Engineer: The target is a GGDEF family protein from Pseudomonadota: MGRAARSHESDAPPSDPAMTSREAARMLGVSITTAQMWMETGMLASWKTPGGHRRTRLSSVMSLLGHNGAKQSGPAAVQPAAVAQTPEAASTDEARQAPLMAQAKTGTQAEARFHRLTWLASELLEVPIALVTFQTAELQIFHAAHGLNIAATPRSWAFCNYADMDEDVFTVADASKDARFANNPMVTSAPFIRFYAAVPLMYQGKAFGSLCIIDTEARLLRSQERRALQELAALATDMMALQLMELQQH

The starting design is a 68-residue minibinder: QKNFKSPRMKKIFISLEELLQSLLKQLKNSSDSPEKKIIKKHAKRLMERFKEIFEDNGFYFFFFEDDQ

Folding the sequences together gives this model.
């Protein structure tokens, strides 16, 4: 067995150092607890050392800050002060903010279920992109994503900011022709959103996030498709409610 | 058009069924509560609602499964 017990991270290139949850929290402008939860839920790609501590890569943290967000444009100056990248319209609406604690992940099985759900939404609704999202004051977090390789965006980019809380399915047939979204970075740059539909995920009377489907072509949502999306969202809500109840029993 | 089985739609349905069964297994392996009983009922009902959706989309394999 020799001395091949080198950790995965000891071979990292110097330009992409491994980081602790404390270091990641500092860069992301969140609490250590929040960064740890993001690492455990997979929102921030991470691994465990043999001693059981979580590590992440600088590149993963920068991806979460949106350094590779809407469009690959070259080495735009991503400031070392990651807090300055936080959207300015952060904390004005309690009804729109899902508590970050509500999405805590307890292991890889819960993560796999949410990824399975987004794949199901993509296949059943025949869309290239499907997401389970949560919002904080500062970020829209992609708890699970199919067809999109981004972990988060600024909160201001979220289409669901315009959804009425009483609306059962929020839809946008062509975002490029909608004054609310025509200049949104996800519309003007990759992934070039055109069609968007979302169902709010409700827990204890508050929206903590959304199940979203996205297409790069304009379309309308048919009644059968609307019903399918609503039932997938009901499933997502049940999955998260169970996860939260199990966390409360610790 | 009268295809009894679409390999793609069958794969989707099986994956949905596995997801629901995984959720139900987690509920069985945790402590009982009135809230978990509600979720268990919702998950079982969701399976029936998804069968209806598949039927409404013309995936006729449900017509031959003796689900009644």
């Amino acid at each position: 067995m020799g001395r091949a017990a080198r950790s995965h991270e000891s071979d990292a290139p110097p330009s992409d150092p491994a980081m602790t949850s404390r270091e990641a929290a500092r860069m992301l402008g969140v609490s250590i607890t929040t960064a740890q939860m993001w690492m455990e839920t997979g929102m921030l790609a991470s691994w465990k050392t043999p001693g059981g501590h979580r590590r992440t890569r600088l590149s993963s943290v920068m991806s979460l800050l949106g350094h590779n967000g809407a469009k690959q444009s070259g080495p735009a100056a991503v400031q070392p002060a990651a807090v300055a990248q936080t959207p300015e319209a952060a904390s004005t609406d309690e009804a729109r903010q899902a508590p970050l604690m509500a999405q805590a992940k307890t292991g890889t099985q819960a993560e796999a279920r949410f990824h399975r759900l987004t794949w199901l939404a993509s296949e059943l609704l025949e869309v290239p992109i499907a997401l389970v999202t949560f919002q904080t004051a500062e970020l829209q977090i992609f708890h699970a994503a199919h067809g999109l390789n981004i972990a988060a965006t600024p909160r201001s980019w979220a289409f669901c900011n315009y959804a009425d809380m009483d609306e059962d399915v929020f839809t946008v047939a062509d975002a490029s022709k909608d004054a609310r979204f025509a200049n949104n970075p996800m519309v003007t740059s990759a992934p070039f959103i055109r069609f968007y539909a979302a169902v709010p995920l409700m827990y204890q009377g508050k929206a903590f996030g959304s199940l979203c489907i996205i297409d790069t072509e304009a379309r309308l949502l048919r009644s059968q498709e609307r019903r399918a999306l609503q039932e997938l969202a009901a499933l997502a809500t049940d999955m998260m409610a169970l996860q939260l109840m199990e966390l409360q029993q610790h | 058009q009268k295809n009894f089985k679409s390999p793609r739609m069958k794969k989707i349905f099986i994956s949905l069924e596995e997801l629901l069964q995984s959720l139900l297994k987690q509920l069985k392996n945790s402590s009982d509560s009135p809230e978990k009983k509600i979720i268990k009922k919702h998950a079982k009902r969701l399976m029936e609602r998804f069968k209806e959706i598949f039927e409404d989309n013309g995936f006729y394999f449900f017509f031959f499964e003796d689900d009644q």

How does it sit?

Analyst: Two binder helices lie across a mostly helical site, covering the target's Leu120, Leu124, Leu235, Met239 and Leu242, with salt bridges around them. Residues numbered above 68 are always the target's. All structures and outcomes here are computed predictions, not assay measurements. Each mutant is compared with the reference, the best design so far.

Engineer: The binder's Leu23, in the first helix, rests against the target's Met239. What does Leu23 to Ser do?

Analyst: Predicted binding is greatly reduced, and no reliable pose emerges. Small, polar serine probably leaves a gap beside the hydrophobic methionine.

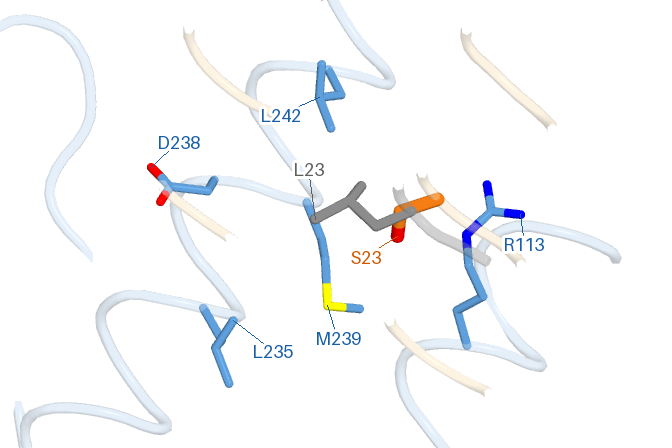
Leu23 to Ser near Met239, with the old side chain gray, the new one orange and target residues blue. Throughout, dashed lines are the polar contacts of just the one model drawn; the discussion ignores those that don't recur across predictions.

Engineer: Arg8, early in that helix, forms salt bridges with Glu123 and Glu126 and hydrogen-bonds to the Glu123 backbone. And Arg8 to Ala?

Analyst: It ranks far lower, with no dependable placement. Alanine lacks the charge and reach that seem to suit this acidic patch.

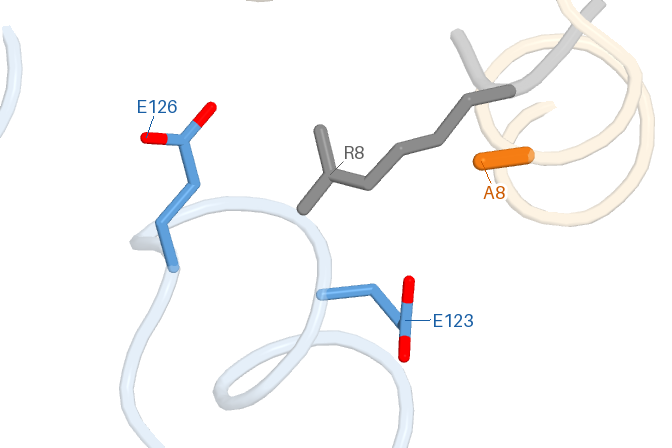
Arg8 to Ala beside the target's Glu123 and Glu126.

Engineer: In the second helix, Lys36 touches Leu242, while Leu46 meets Glu231, Ala234 and Leu235. What about Lys36 to Met with Leu46 to Glu?

Analyst: A large predicted loss, leaving the pose uncertain. Glu46 may be repelled by Glu231, though either mutation could be responsible.

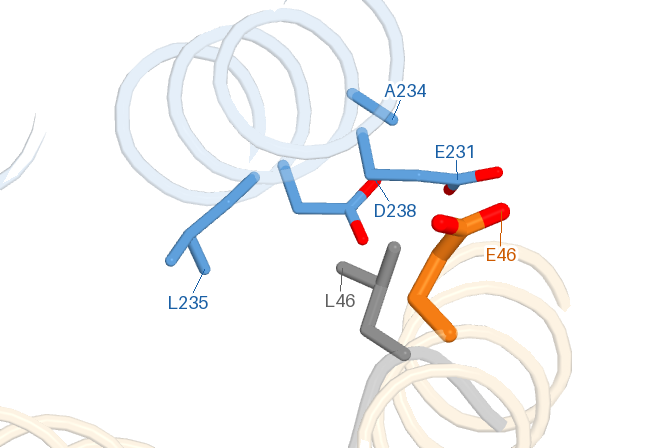
Leu46 to Glu, overlaid on the earlier pose near Glu231 and Asp238.

Engineer: Ser22, in the first helix, hydrogen-bonds to Arg113. How does Ser22 to Leu fare?

Analyst: It ranks far lower and cannot be placed confidently. Leucine's side chain cannot make that bond and may crowd the arginine.

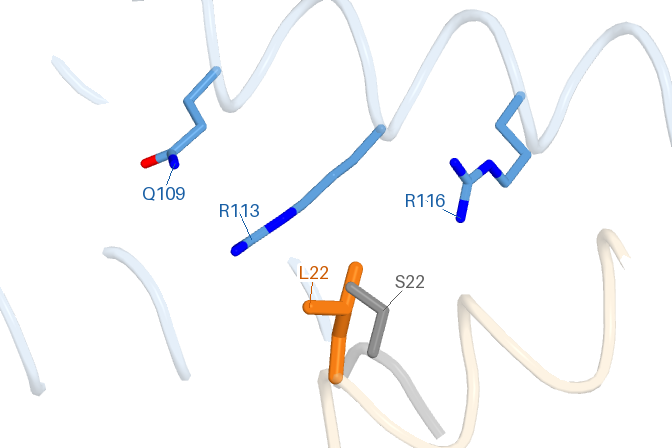
Ser22 to Leu near Gln109, Arg113 and Arg116.

Engineer: Loop residue Lys5 has no lasting target contact, and second-helix Ile39 touches Asp238 and Met245. What of Lys5 to Arg with Ile39 to Leu?

Analyst: Predicted binding is improved, and both mutations enter the reference. Arg5 still has no regular partner, while Leu39 keeps Asp238. Elsewhere, Ile12 gains Trp119 and Arg8 loses its Glu126 bridge. Leucine's shape may seat the helices better, but neither mutation is tested alone.

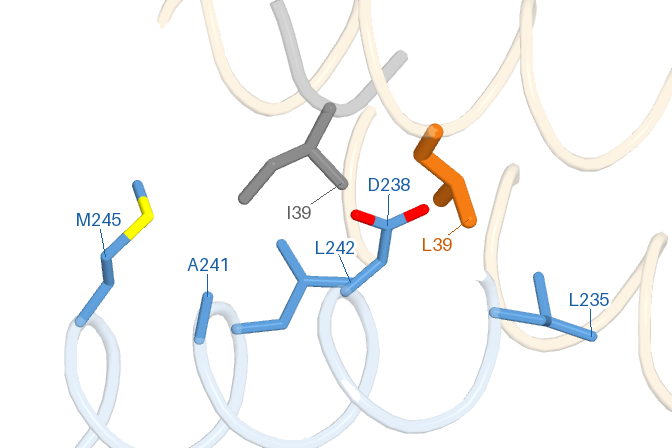
Ile39 to Leu near Asp238, Leu242 and Met245.

Engineer: Leu46 now lies against Glu231 and Leu232. What happens with Leu46 to Arg?

Analyst: Predicted binding is essentially unchanged, so the reference keeps leucine. Arg46 forms salt bridges with Glu231 and Asp238 and touches Ala234. Lost contacts at Ile12 and Leu23 may offset those gains.

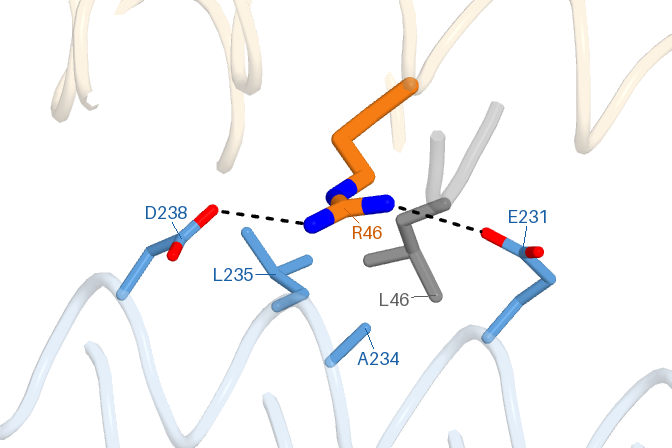
Leu46 to Arg near Glu231 and Asp238, with the old binder overlaid on the new pose.

Engineer: First-helix Ile12 nestles against Trp119, Glu123 and Leu124. And Ile12 to Asp?

Analyst: The mutant ranks far lower, without a convincing pose. A negative charge is probably unwelcome between hydrophobic side chains and a glutamate.

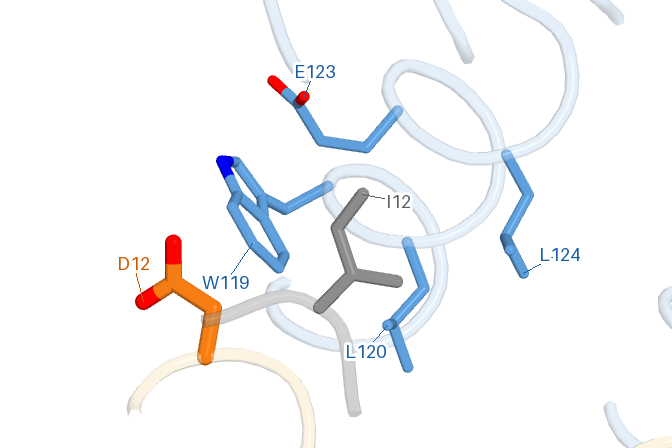
Ile12 to Asp, overlaid on the earlier pose near Trp119, Glu123 and Leu124.

Engineer: Along that helix, Leu16 touches Leu120 and Leu20 touches Leu235. What about Leu16 to Val with Leu20 to Arg?

Analyst: Predicted binding is sharply reduced, and the complex is unresolved. Valine may fall short of its partner, or arginine may bury a charge; their effects cannot be separated.

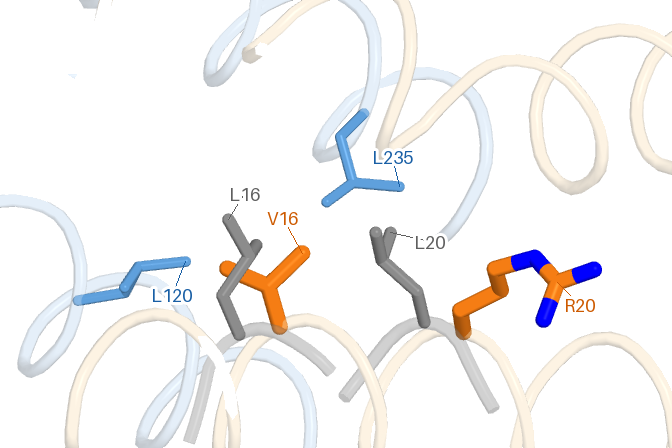
Leu16 to Val and Leu20 to Arg beside Leu120 and Leu235.

Engineer: Ser30, in the loop between the helices, makes no consistent target contact. What does Ser30 to Phe do?

Analyst: It ranks higher and becomes the reference. Phe30 reaches Leu242, Met245, Glu246 and Gln249, and Arg8 regains its Glu126 bridge. The ring likely extends the interface by covering exposed hydrophobic surface.

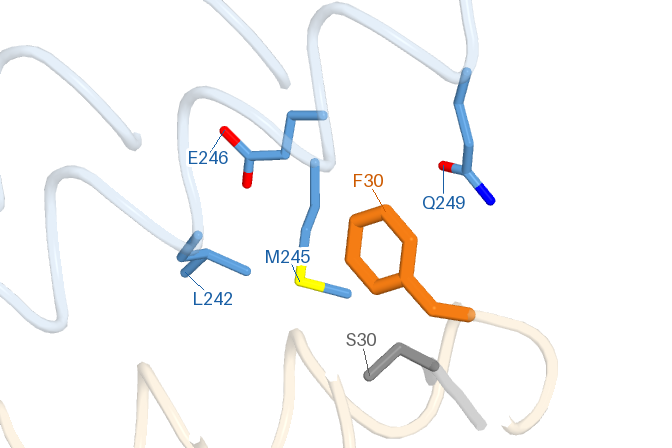
Ser30 to Phe near Leu242, Met245, Glu246 and Gln249.

Engineer: Ile12 now touches Glu123 and Leu124, and Leu39 meets Asp238, Ala241 and Leu242. How about Ile12 to Phe with Leu39 to Asn?

Analyst: The predicted loss is large, with no trustworthy pose. The ring may be too bulky, or asparagine too polar for its neighbours, or both.

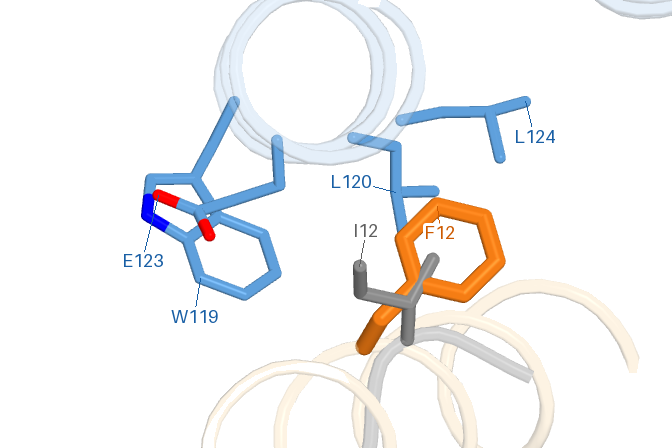
Ile12 to Phe near Trp119, Glu123 and Leu124.

Engineer: Arg8 pairs with Glu123 and Glu126, while Phe30 covers the patch around Met245. And Arg8 to Gln with Phe30 to Asn?

Analyst: That ranks far lower, and its placement is uncertain. Losing the positive charge, the aromatic cover or both could explain it.

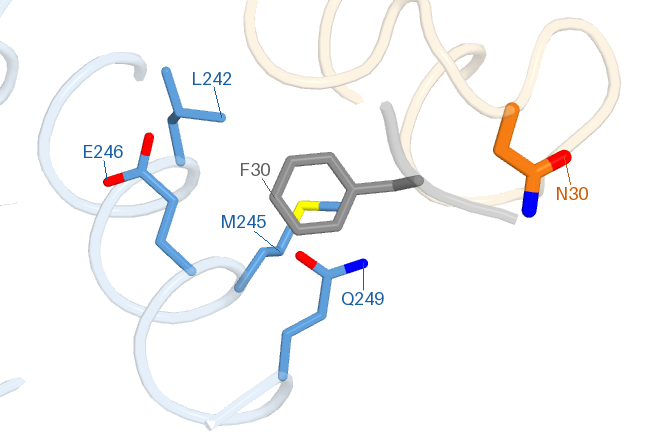
Phe30 to Asn, overlaid on the earlier pose near Leu242 and Met245.

Engineer: With Arg8 on those glutamates and Leu16 against Leu120, what comes of Arg8 to Lys plus Leu16 to Ser?

Analyst: Predicted binding is greatly reduced, with no settled pose. Lysine keeps the charge but may miss arginine's hydrogen bonds, while serine gives up hydrophobic bulk. Whether lysine alone would serve stays open.

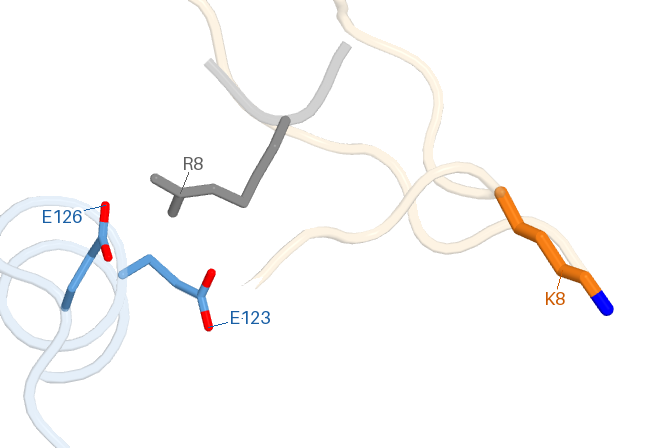
Arg8 to Lys, overlaid on the earlier pose beside Glu123 and Glu126.

Engineer: Second-helix Glu52 forms a salt bridge with Arg227. What about Glu52 to Leu?

Analyst: It ranks about level, so Glu52 stays. Leu52 finds no stable partner, and the binder's Asp56 also loses its bridge to Arg227. These bridges probably add little, perhaps because water competes for the charges.

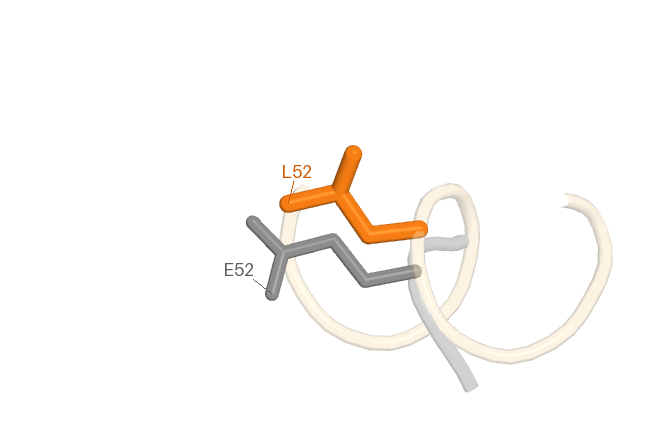
Glu52 to Leu, with the old binder overlaid on the new pose and no target residue close enough to draw.

Engineer: In the reference carrying Phe30, Leu46 touches Glu231, Ala234 and Leu235. How does Leu46 to Arg fare here?

Analyst: A predicted gain, making this the reference. Arg46 bridges to Glu231 while keeping Ala234 and Leu235, so it may add charge pairing without sacrificing packing. The contacts do not fully explain why it was neutral earlier.

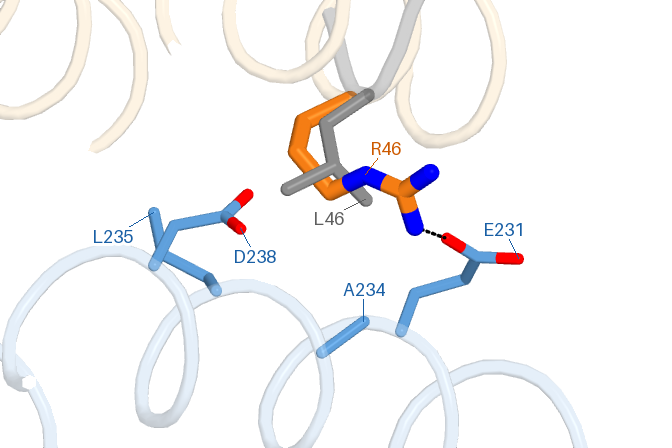
Leu46 to Arg near Glu231, Ala234 and Leu235.

Engineer: Leu16 still meets Leu120, and Phe30 lies over Leu242, Met245 and Glu246. And Leu16 to Glu with Phe30 to Ala?

Analyst: It ranks far lower, with no credible pose. Burying glutamate against Leu120 is probably costly, and alanine covers less surface, but their shares are unknown.

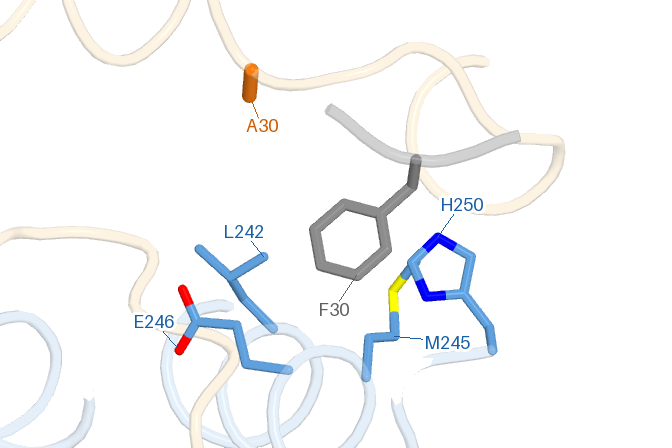
Phe30 to Ala, overlaid on the earlier pose near Leu242, Met245 and Glu246.

Engineer: Which design ranks highest overall?

Analyst: The one carrying Lys5 to Arg, Ser30 to Phe, Ile39 to Leu and Leu46 to Arg. It ranks far higher than the start, with a confidently predicted interface: QKNFRSPRMKKIFISLEELLQSLLKQLKNFSDSPEKKILKKHAKRRMERFKEIFEDNGFYFFFFEDDQ

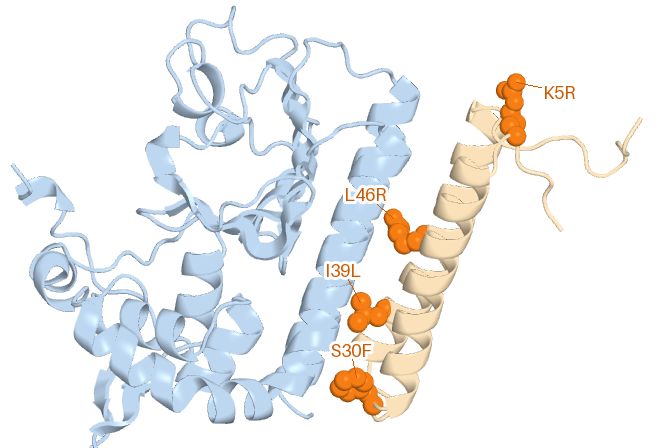
The final complex, with the target pale blue, the binder pale orange and the changed side chains as orange spheres.

Engineer: What does this target want from a binder?

Analyst: The predictions favor a hydrophobic first-helix face, with Ile12 against Leu124 and Leu23 against Met239, plus Arg8 beside Glu123 and Glu126. Leucines at binder positions 16, 20 and 39 also look suitable, though that evidence comes from paired mutations. Serine is preferred to leucine at 22, even though Ser22 has no steady contact in the final complex.

They also favor an aromatic ring at 30 over Leu242 and Met245 and, with that ring present, arginine at 46 beside Glu231. The bridges to Arg227 appear dispensable. For predicted binding, avoid small polar or charged side chains in the hydrophobic core, removing the charge at 8, and probably an acid at 46.